Substitutions in a nanobody against a GH32 C-terminal domain-containing protein

The target was a GH32 C-terminal domain-containing protein from Gluconobacter.

Target sequence, possibly a single domain: MAWKLPDSVADCTDFADAVLELQLIIGPDGDVAVLTVAATEDGMFGTEILYDPTRRELVVDRSRSGVLVPDTTFTTRHVAPLSPQDGVVRLRVIVDRSSVEIFAADGLVRMTEVVFPPPHATTVTLGSYAGSACFRSVKARWFR

Starting nanobody, numbered sequentially like the target: EVQLVESGGGLVQAGGSLRLSCVASGINIEDYPMAWYRQPPGNERDWVATIRYDMTFYADSVKGRFTVSRDNAKNTLYLQMNSLEPEDTATYYCWDRDNNIWGQGTLVTVSS

Computed backbone of the complex, before any changes:
């Protein structure tokens, strides 16, 4: 399942900022959920936010977010422990032209990434390794 | 050494079907984006389809007619093309974004 972020603000602003809120329902099969933000419509670029319920880890991987700056010493993958509550992981993600911020566990888990998306990378996609991850209460809103 | 080899192209009448294959060696295709592009005669390469994990992405011009898939045991990417139109005439390439490797292409010609 994929949504595009609205691009109707092009007449008044240079880019679109978004806040995404969603719940990931942990299924019995341990499938890895994949949320991709600041993504291109062709699926080739984006910042990946993954939840692995077997490892109980939240992962942010920016290695495919766009063209990296010539100095490639940046760590591209960050991992934080995150246990579900009542079988649910709640995420809030703030997407900006050059950054992605992820909040989980009511802000007790926070990850911030500097990203370099290609032009027009305004797509959000929801998927999984095996096709069985479940997302609900997905909300997107613009700010700034 | 990474290699991608496309096959399955040919001449087909409009409305027909073809299945293209891209056999990879030197890489494992299962976990990362793989894509099909096409270059119509005298034109730039255009994106056709992408597969990444369980997700598939299609250019608007091929949605509903083309299906990208892969067989991880054979390390092979596929493009099933149905309801072909003369505008689908092109050389088709598979692309590994992570290594920036292209295949040599397979020609598809759709006659009216």
């Amino acid at each position: 399942m994929a949504w595009k972020l609205p691009d109707s603000v092009a007449d008044c602003t240079d880019f679109a900022d978004a806040v995404l809120e969603l719940q990931l329902i942990i299924g019995p099969d341990g499938d890895v959920a994949v949320l991709t933000v600041a993504a291109t419509e062709d699926g080739m670029f984006g910042t990946e936010i993954l939840y692995d319920p077997t490892r109980r880890e939240l992962v942010v991987d920016r290695s495919r977010s766009g063209v990296l700056v010539p100095d490639t010493t940046f760590t591209t993958r960050h991992v934080a422990p995150l246990s579900p509550q009542d079988g649910v992981v709640r995420l809030r993600v703030i997407v900006d032209r050059s950054s992605v911020e992820i909040f989980a566990a009511d802000g007790l888990v926070r990850m911030t990434e500097v990203v370099f998306p290609p032009p027009h990378a305004t797509t959000v996609t929801l998927g999984s390794y095996a096709g069985s991850a479940c997302f609900r209460s997905v909300k997107a809103r613009w700010f700034r | 050494e990474v290699q991608l080899v496309e096959s399955g192209g040919g001449l087909v009448q409009a409305g027909g079907s073809l299945r293209l294959s891209c056999v990879a060696s030197g890489i494992n295709i299962e976990d990362y984006p793989m894509a099909w592009y096409r270059q119509p005669p005298g034109n730039e390469r255009d994106w056709v389809a992408t597969i990444r994990y369980d997700m598939t992405f299609y250019a608007d011009s091929v949605k509903g007619r083309f299906t990208v898939s892969r067989d991880n045991a054979k390390n092979t990417l596929y493009l099933q093309m149905n309801s072909l139109e003369p505008e689908d005439t092109a050389t088709y390439y598979c692309w590994d974004r992570d290594n920036n490797i292209w295949g040599q292409g397979t020609l598809v010609t759709v006659s009216s």

All structures and changes in binding described here came from prediction, not measurement.

The first design, Y53F+D54N, was expected to bind more tightly than the starting nanobody. In CDR2, Phe53 still packed against the target's Val34 and Tyr129 but lacked the hydroxyl for the hydrogen bond to Glu48. Asn54 gave up a hydrogen bond to the side chain of the target's Ser128 and kept those to its backbone. Removing a hydroxyl and a charge may have made this loop easier to bury, though neither substitution was tested alone. This design became the template.

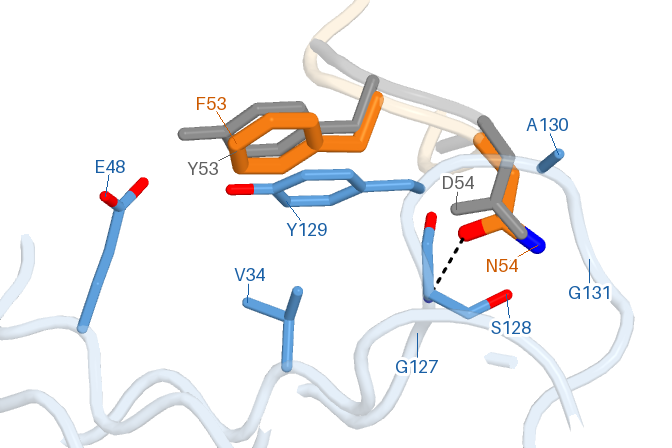
Y53F+D54N near the target's Val34, Glu48, Ser128 and Tyr129, with old side chains gray, new ones orange and target residues blue. Each close-up shows one of several predicted models, with close polar atoms joined by dashes; the text counts only contacts that most of the models share.

F53L+R97F was flagged for a large predicted loss of affinity. Leu53 reached the target's Tyr129 but not Val34, and neighboring Asn54 lost its backbone-to-backbone hydrogen bond with the target's Ser128. In CDR3, Phe97 packed against the target's Met44 and Phe45 as arginine had, but without the hydrogen bond to the Met44 backbone. Either loop could have been responsible.

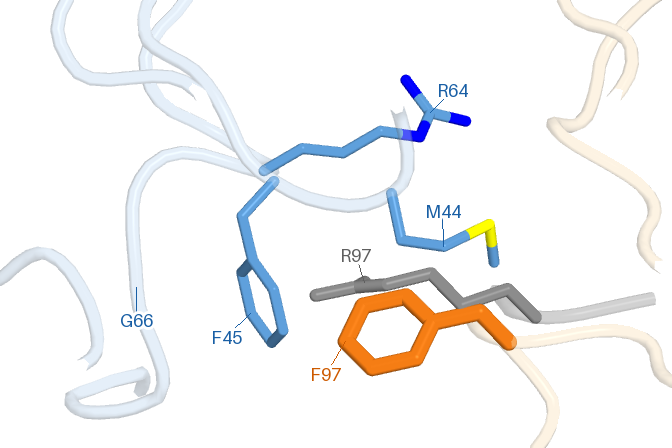
R97F beside the target's Met44, Phe45 and Arg64.

The computed outcome of N54T+D98N was weaker engagement of the target. Thr54 retained the hydrogen bonds to the target's Ser128 backbone, while its packing moved from Ser128 to Ala130. Asp98 had formed a salt bridge with the target's Arg64, whereas neutral Asn98 found no steady partner. The binder's Arg97 also lost its hydrogen bond to the target's Met44, suggesting that CDR3 had loosened in this combination.

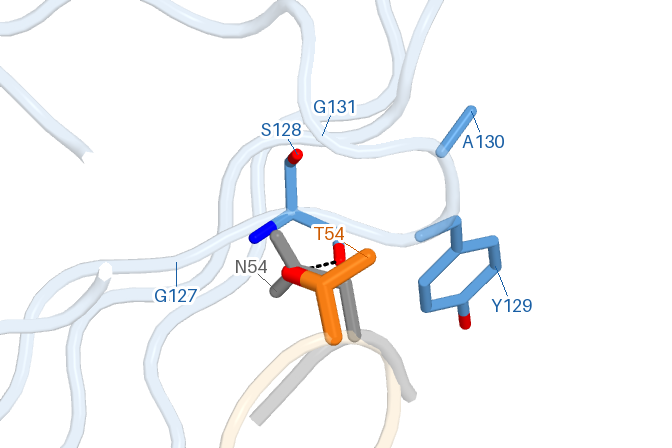
N54T alongside target residues Gly127 to Gly131.

With P33E+F57L engineered in, the nanobody was predicted to be a much looser partner. In CDR1, Glu33 replaced proline's packing against the target's Arg64 with a salt bridge. Leu57, however, only grazed the target's Asp42, Gly43 and Thr125, where the broad phenylalanine ring had rested. Phe53 left the target's Val34, and the hydrogen bonds of Asn54 slipped from the target's Ser128 to Tyr129 and Ala130. The new charge pair apparently could not offset a displaced CDR2.

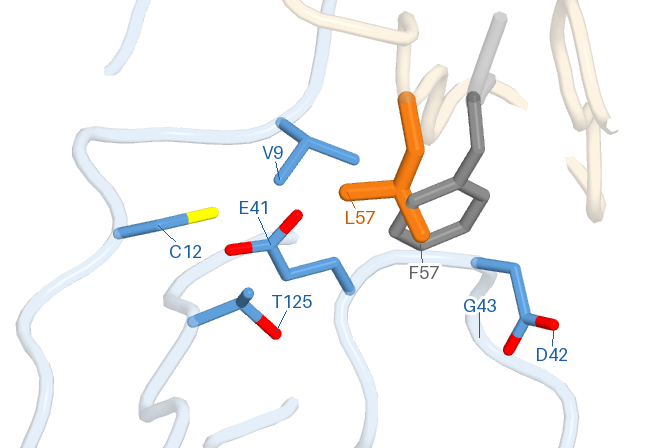
F57L facing the target's Glu41, Asp42, Gly43 and Thr125.

One would have expected R52S+R97G to bind far more weakly than the template. Arg52 in CDR2 had formed a salt bridge with the target's Glu48, and Arg97 had lain against the target's Met44 and Phe45. Serine and glycine were presumably too short for either role, but no reliable binding arrangement emerged to confirm this.

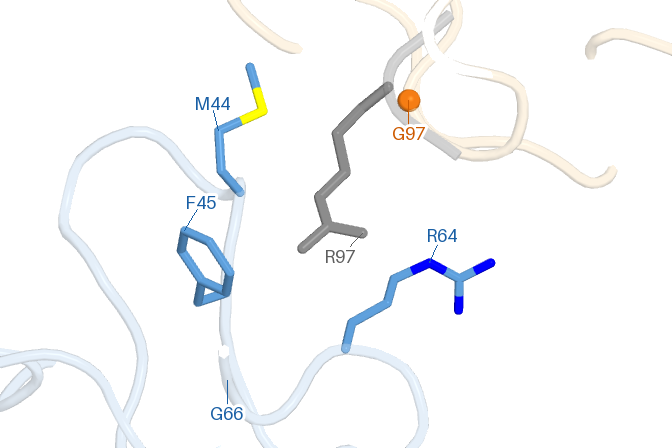
R97G, overlaid on the template's pose, near the target's Met44 and Phe45.

F53W+M55H raised a flag for a steep fall in predicted affinity. Trp53 added packing against the target's Glu48. His55 left the target's Val34, which methionine had touched, and hydrogen-bonded to the backbone of Leu126 and Gly127. These gains did not explain the result. Asn54 lost its backbone pairing with the target's Ser128, so the new rings on either side may have strained the loop.

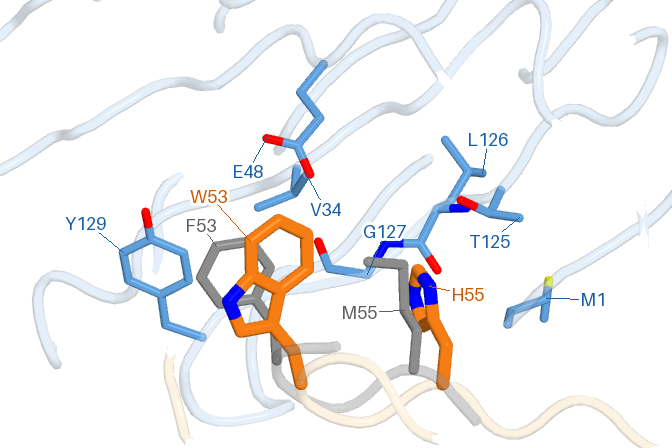
F53W+M55H among the target's Val34, Glu48, Leu126, Gly127 and Tyr129.

For R52I+F57R, the modelled outcome was a large loss of binding. Isoleucine could not replace the salt bridge to the target's Glu48, and a flexible, charged arginine replaced the ring lying on the target's Asp42, Gly43 and Thr125. The complex could not be modelled with confidence, so the new contacts remained unknown.

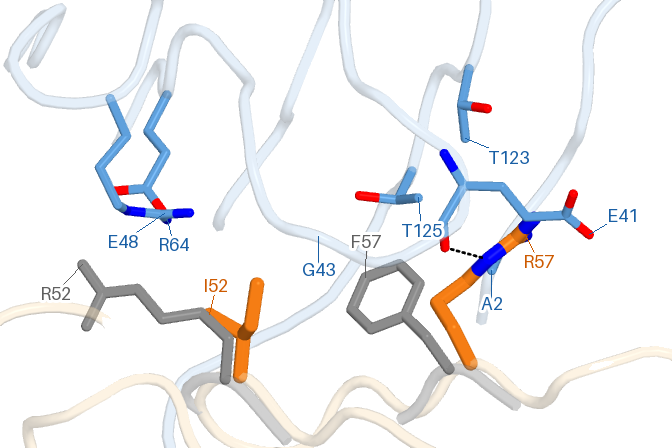
R52I+F57R near the target's Glu41, Gly43, Glu48 and Thr125.

If given R97K+D98F, the nanobody was expected to hold the target far more loosely. Lysine preserved the charge at position 97 but not arginine's flat, hydrogen-bonding tip, and phenylalanine removed the salt bridge to the target's Arg64. No dependable pose was found. Bulk without a hydrogen-bond acceptor may have been poorly suited to facing that arginine.

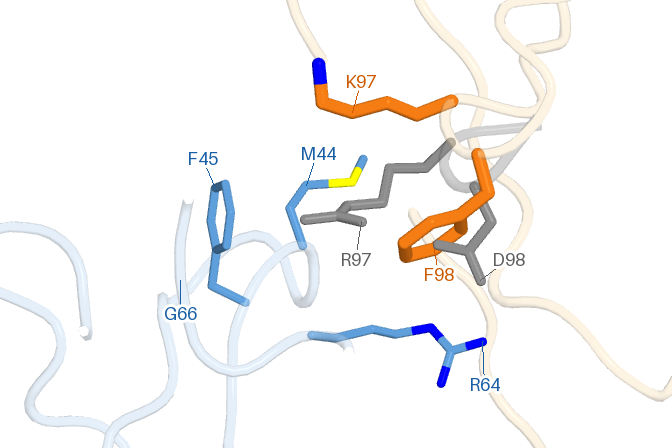
R97K+D98F, overlaid on the template's pose, near the target's Met44, Phe45 and Arg64.

R52G+N54Y was expected to bind much more weakly than the template. Gly52 had no side chain to reach the target's Glu48. Tyr54 abandoned the target's Ser128 and hydrogen-bonded to Asp61 and Arg77 instead. The nanobody shifted, pulling Phe53 off the target's Val34 and Tyr129, and Phe57 off its Thr125. The new bonds thus seemed to reflect a displaced binder rather than a better fit.

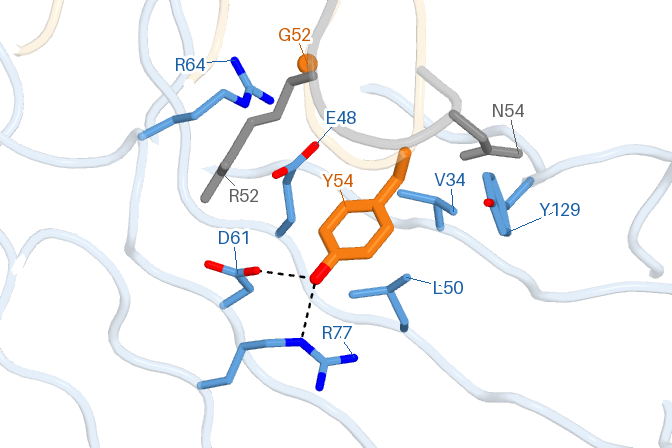
R52G+N54Y, with the template overlaid on the new pose, near the target's Glu48, Asp61 and Arg77.

P33S+R97H was flagged as leaving predicted affinity about the same. Ser33 only brushed the target's Gly43 and Arg64. His97 lost the target's Phe45 but preserved both the packing and the hydrogen bond with Met44. Neither proline nor arginine therefore appeared essential at these positions, and the template was kept.

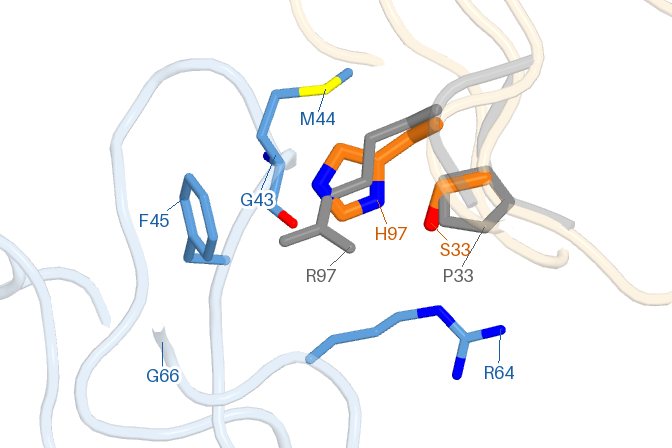
P33S+R97H beside the target's Gly43, Met44, Phe45 and Arg64.

The predicted outcome of P33L+R97N+D98N was improved engagement. Leu33 packed against the target's Met44 as well as Arg64, and framework Trp47 also gained contact with Met44. Asn97 and Asn98 gave up the earlier contacts, including the salt bridge, and both hydrogen-bonded to the target's Arg64. D98N had been part of a weaker design when Arg97 remained, so exchanging both charges for amides may have mattered, as may the leucine. All three substitutions entered the template.

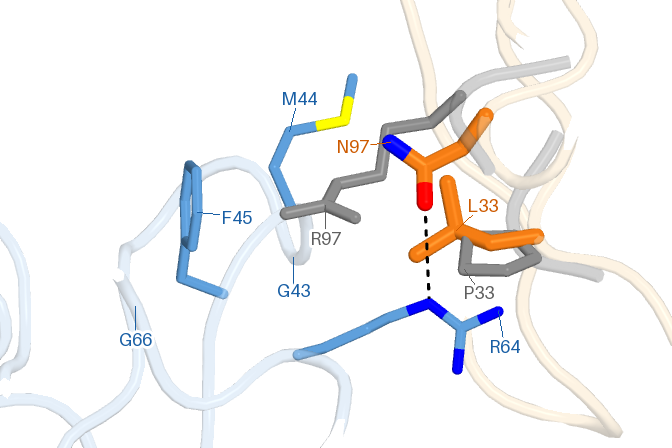
P33L and R97N around the target's Met44 and Arg64.

With F53G+N54T introduced, the target was predicted to find the nanobody a far looser partner. No trustworthy pose was obtained. Threonine had previously preserved the hydrogen bonds to the target's Ser128, so suspicion fell mainly on glycine, which removed the ring against the target's Val34 and Tyr129 and would have made the loop more flexible.

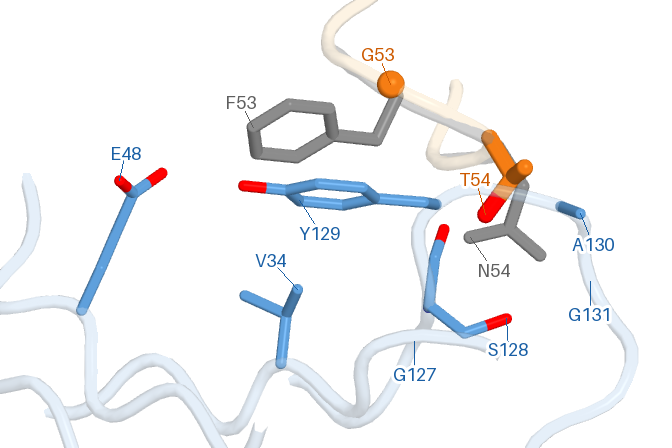
F53G+N54T, overlaid on the template's pose, near the target's Val34, Ser128 and Tyr129.

One would have expected L33M+N54V+F57N to weaken binding greatly. Met33 touched the same residues as leucine, although Trp47 lost the target's Met44. Nonpolar Val54 packed against the target's Tyr129 and Ala130 with no hydrogen bonds to Ser128, and Asn57 retained only the target's Asp42. The eroded CDR2 contacts offered the likeliest explanation.

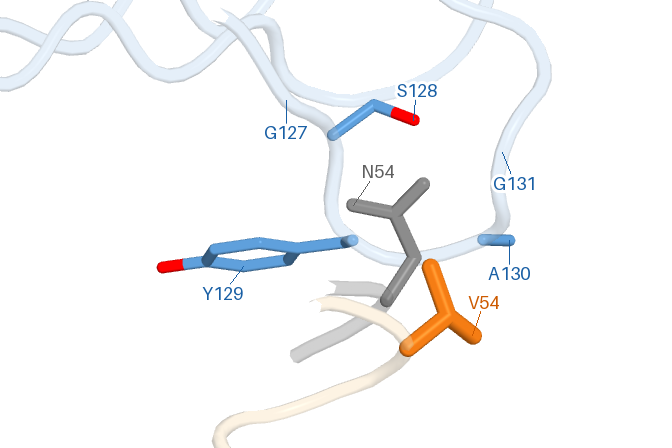
N54V beside the target's Ser128, Tyr129 and Ala130.

L33P+F53Y+N54D, which restored three starting residues, was flagged for a large predicted affinity loss. Tyr53 regained its hydrogen bond to the target's Glu48, and Asp54 bonded to the target's Ser128 side chain and Gly131 backbone. Pro33 lost the target's Arg64, while Trp47 and Met55 lost the target's Met44 and Val34, respectively. As in the first comparison, the extra hydrogen bonds accompanied the weaker prediction, perhaps because they did not repay the cost of stripping water from these polar groups.

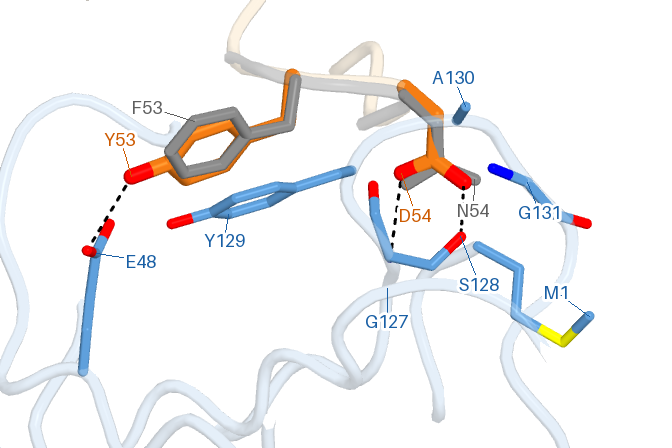
F53Y+N54D near the target's Glu48, Ser128, Tyr129 and Gly131.

The computed outcome of E30S+Y32S was an improvement in binding. Neither CDR1 position touched the target steadily before or after, so contacts did not explain the gain. An indirect effect on the loop carrying Leu33 was possible. Both serines were carried forward.

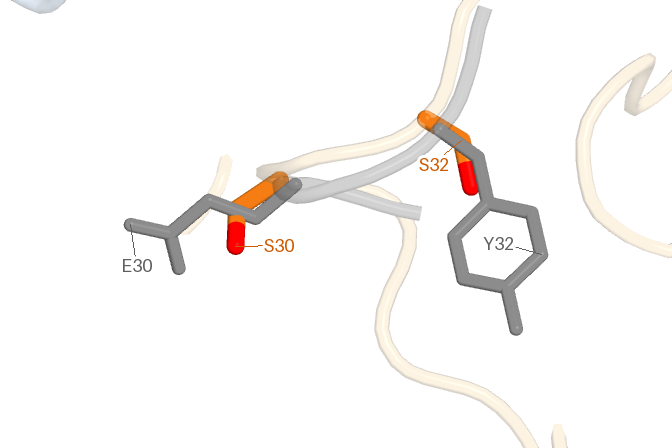
E30S+Y32S, with no target residue close enough to be drawn.

This last design was the best overall. It combined E30S+Y32S+P33L+Y53F+D54N+R97N+D98N, had a confidently modelled interface, and was predicted to bind far better than the starting nanobody.

Final sequence: EVQLVESGGGLVQAGGSLRLSCVASGINISDSLMAWYRQPPGNERDWVATIRFNMTFYADSVKGRFTVSRDNAKNTLYLQMNSLEPEDTATYYCWDNNNNIWGQGTLVTVSS

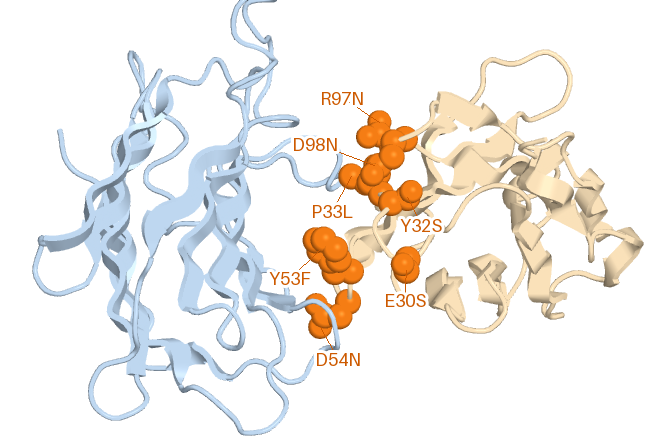
The final complex, with the target pale blue, the nanobody pale orange and side chains that differ from the start as orange spheres.

Against this target, the predictions favored a CDR2 fitted closely to the target's strands. Arg52 paired with the target's Glu48, Phe53 covered its Val34 and Tyr129, Asn54 bonded to its Ser128 backbone, Met55 lay on its Val34 and Gly127, and Phe57 spanned its Asp42, Gly43 and Thr125. They also favored hydrophobic side chains around the target's Met44, supplied by the binder's Leu33, Tyr37, Trp47 and Trp95, and neutral amides at positions 97 and 98 facing the target's Arg64. Small serines were favored at positions 30 and 32, for reasons the contacts left open.

The predictions argued against replacing Arg52 or Phe57, shrinking or enlarging the ring at position 53, and disturbing the backbone pairing at position 54. Because substitutions were always combined, these preferences were inferred from recurring patterns. Added hydrogen bonds or salt bridges did not rescue any design in which CDR2 had lost that pairing.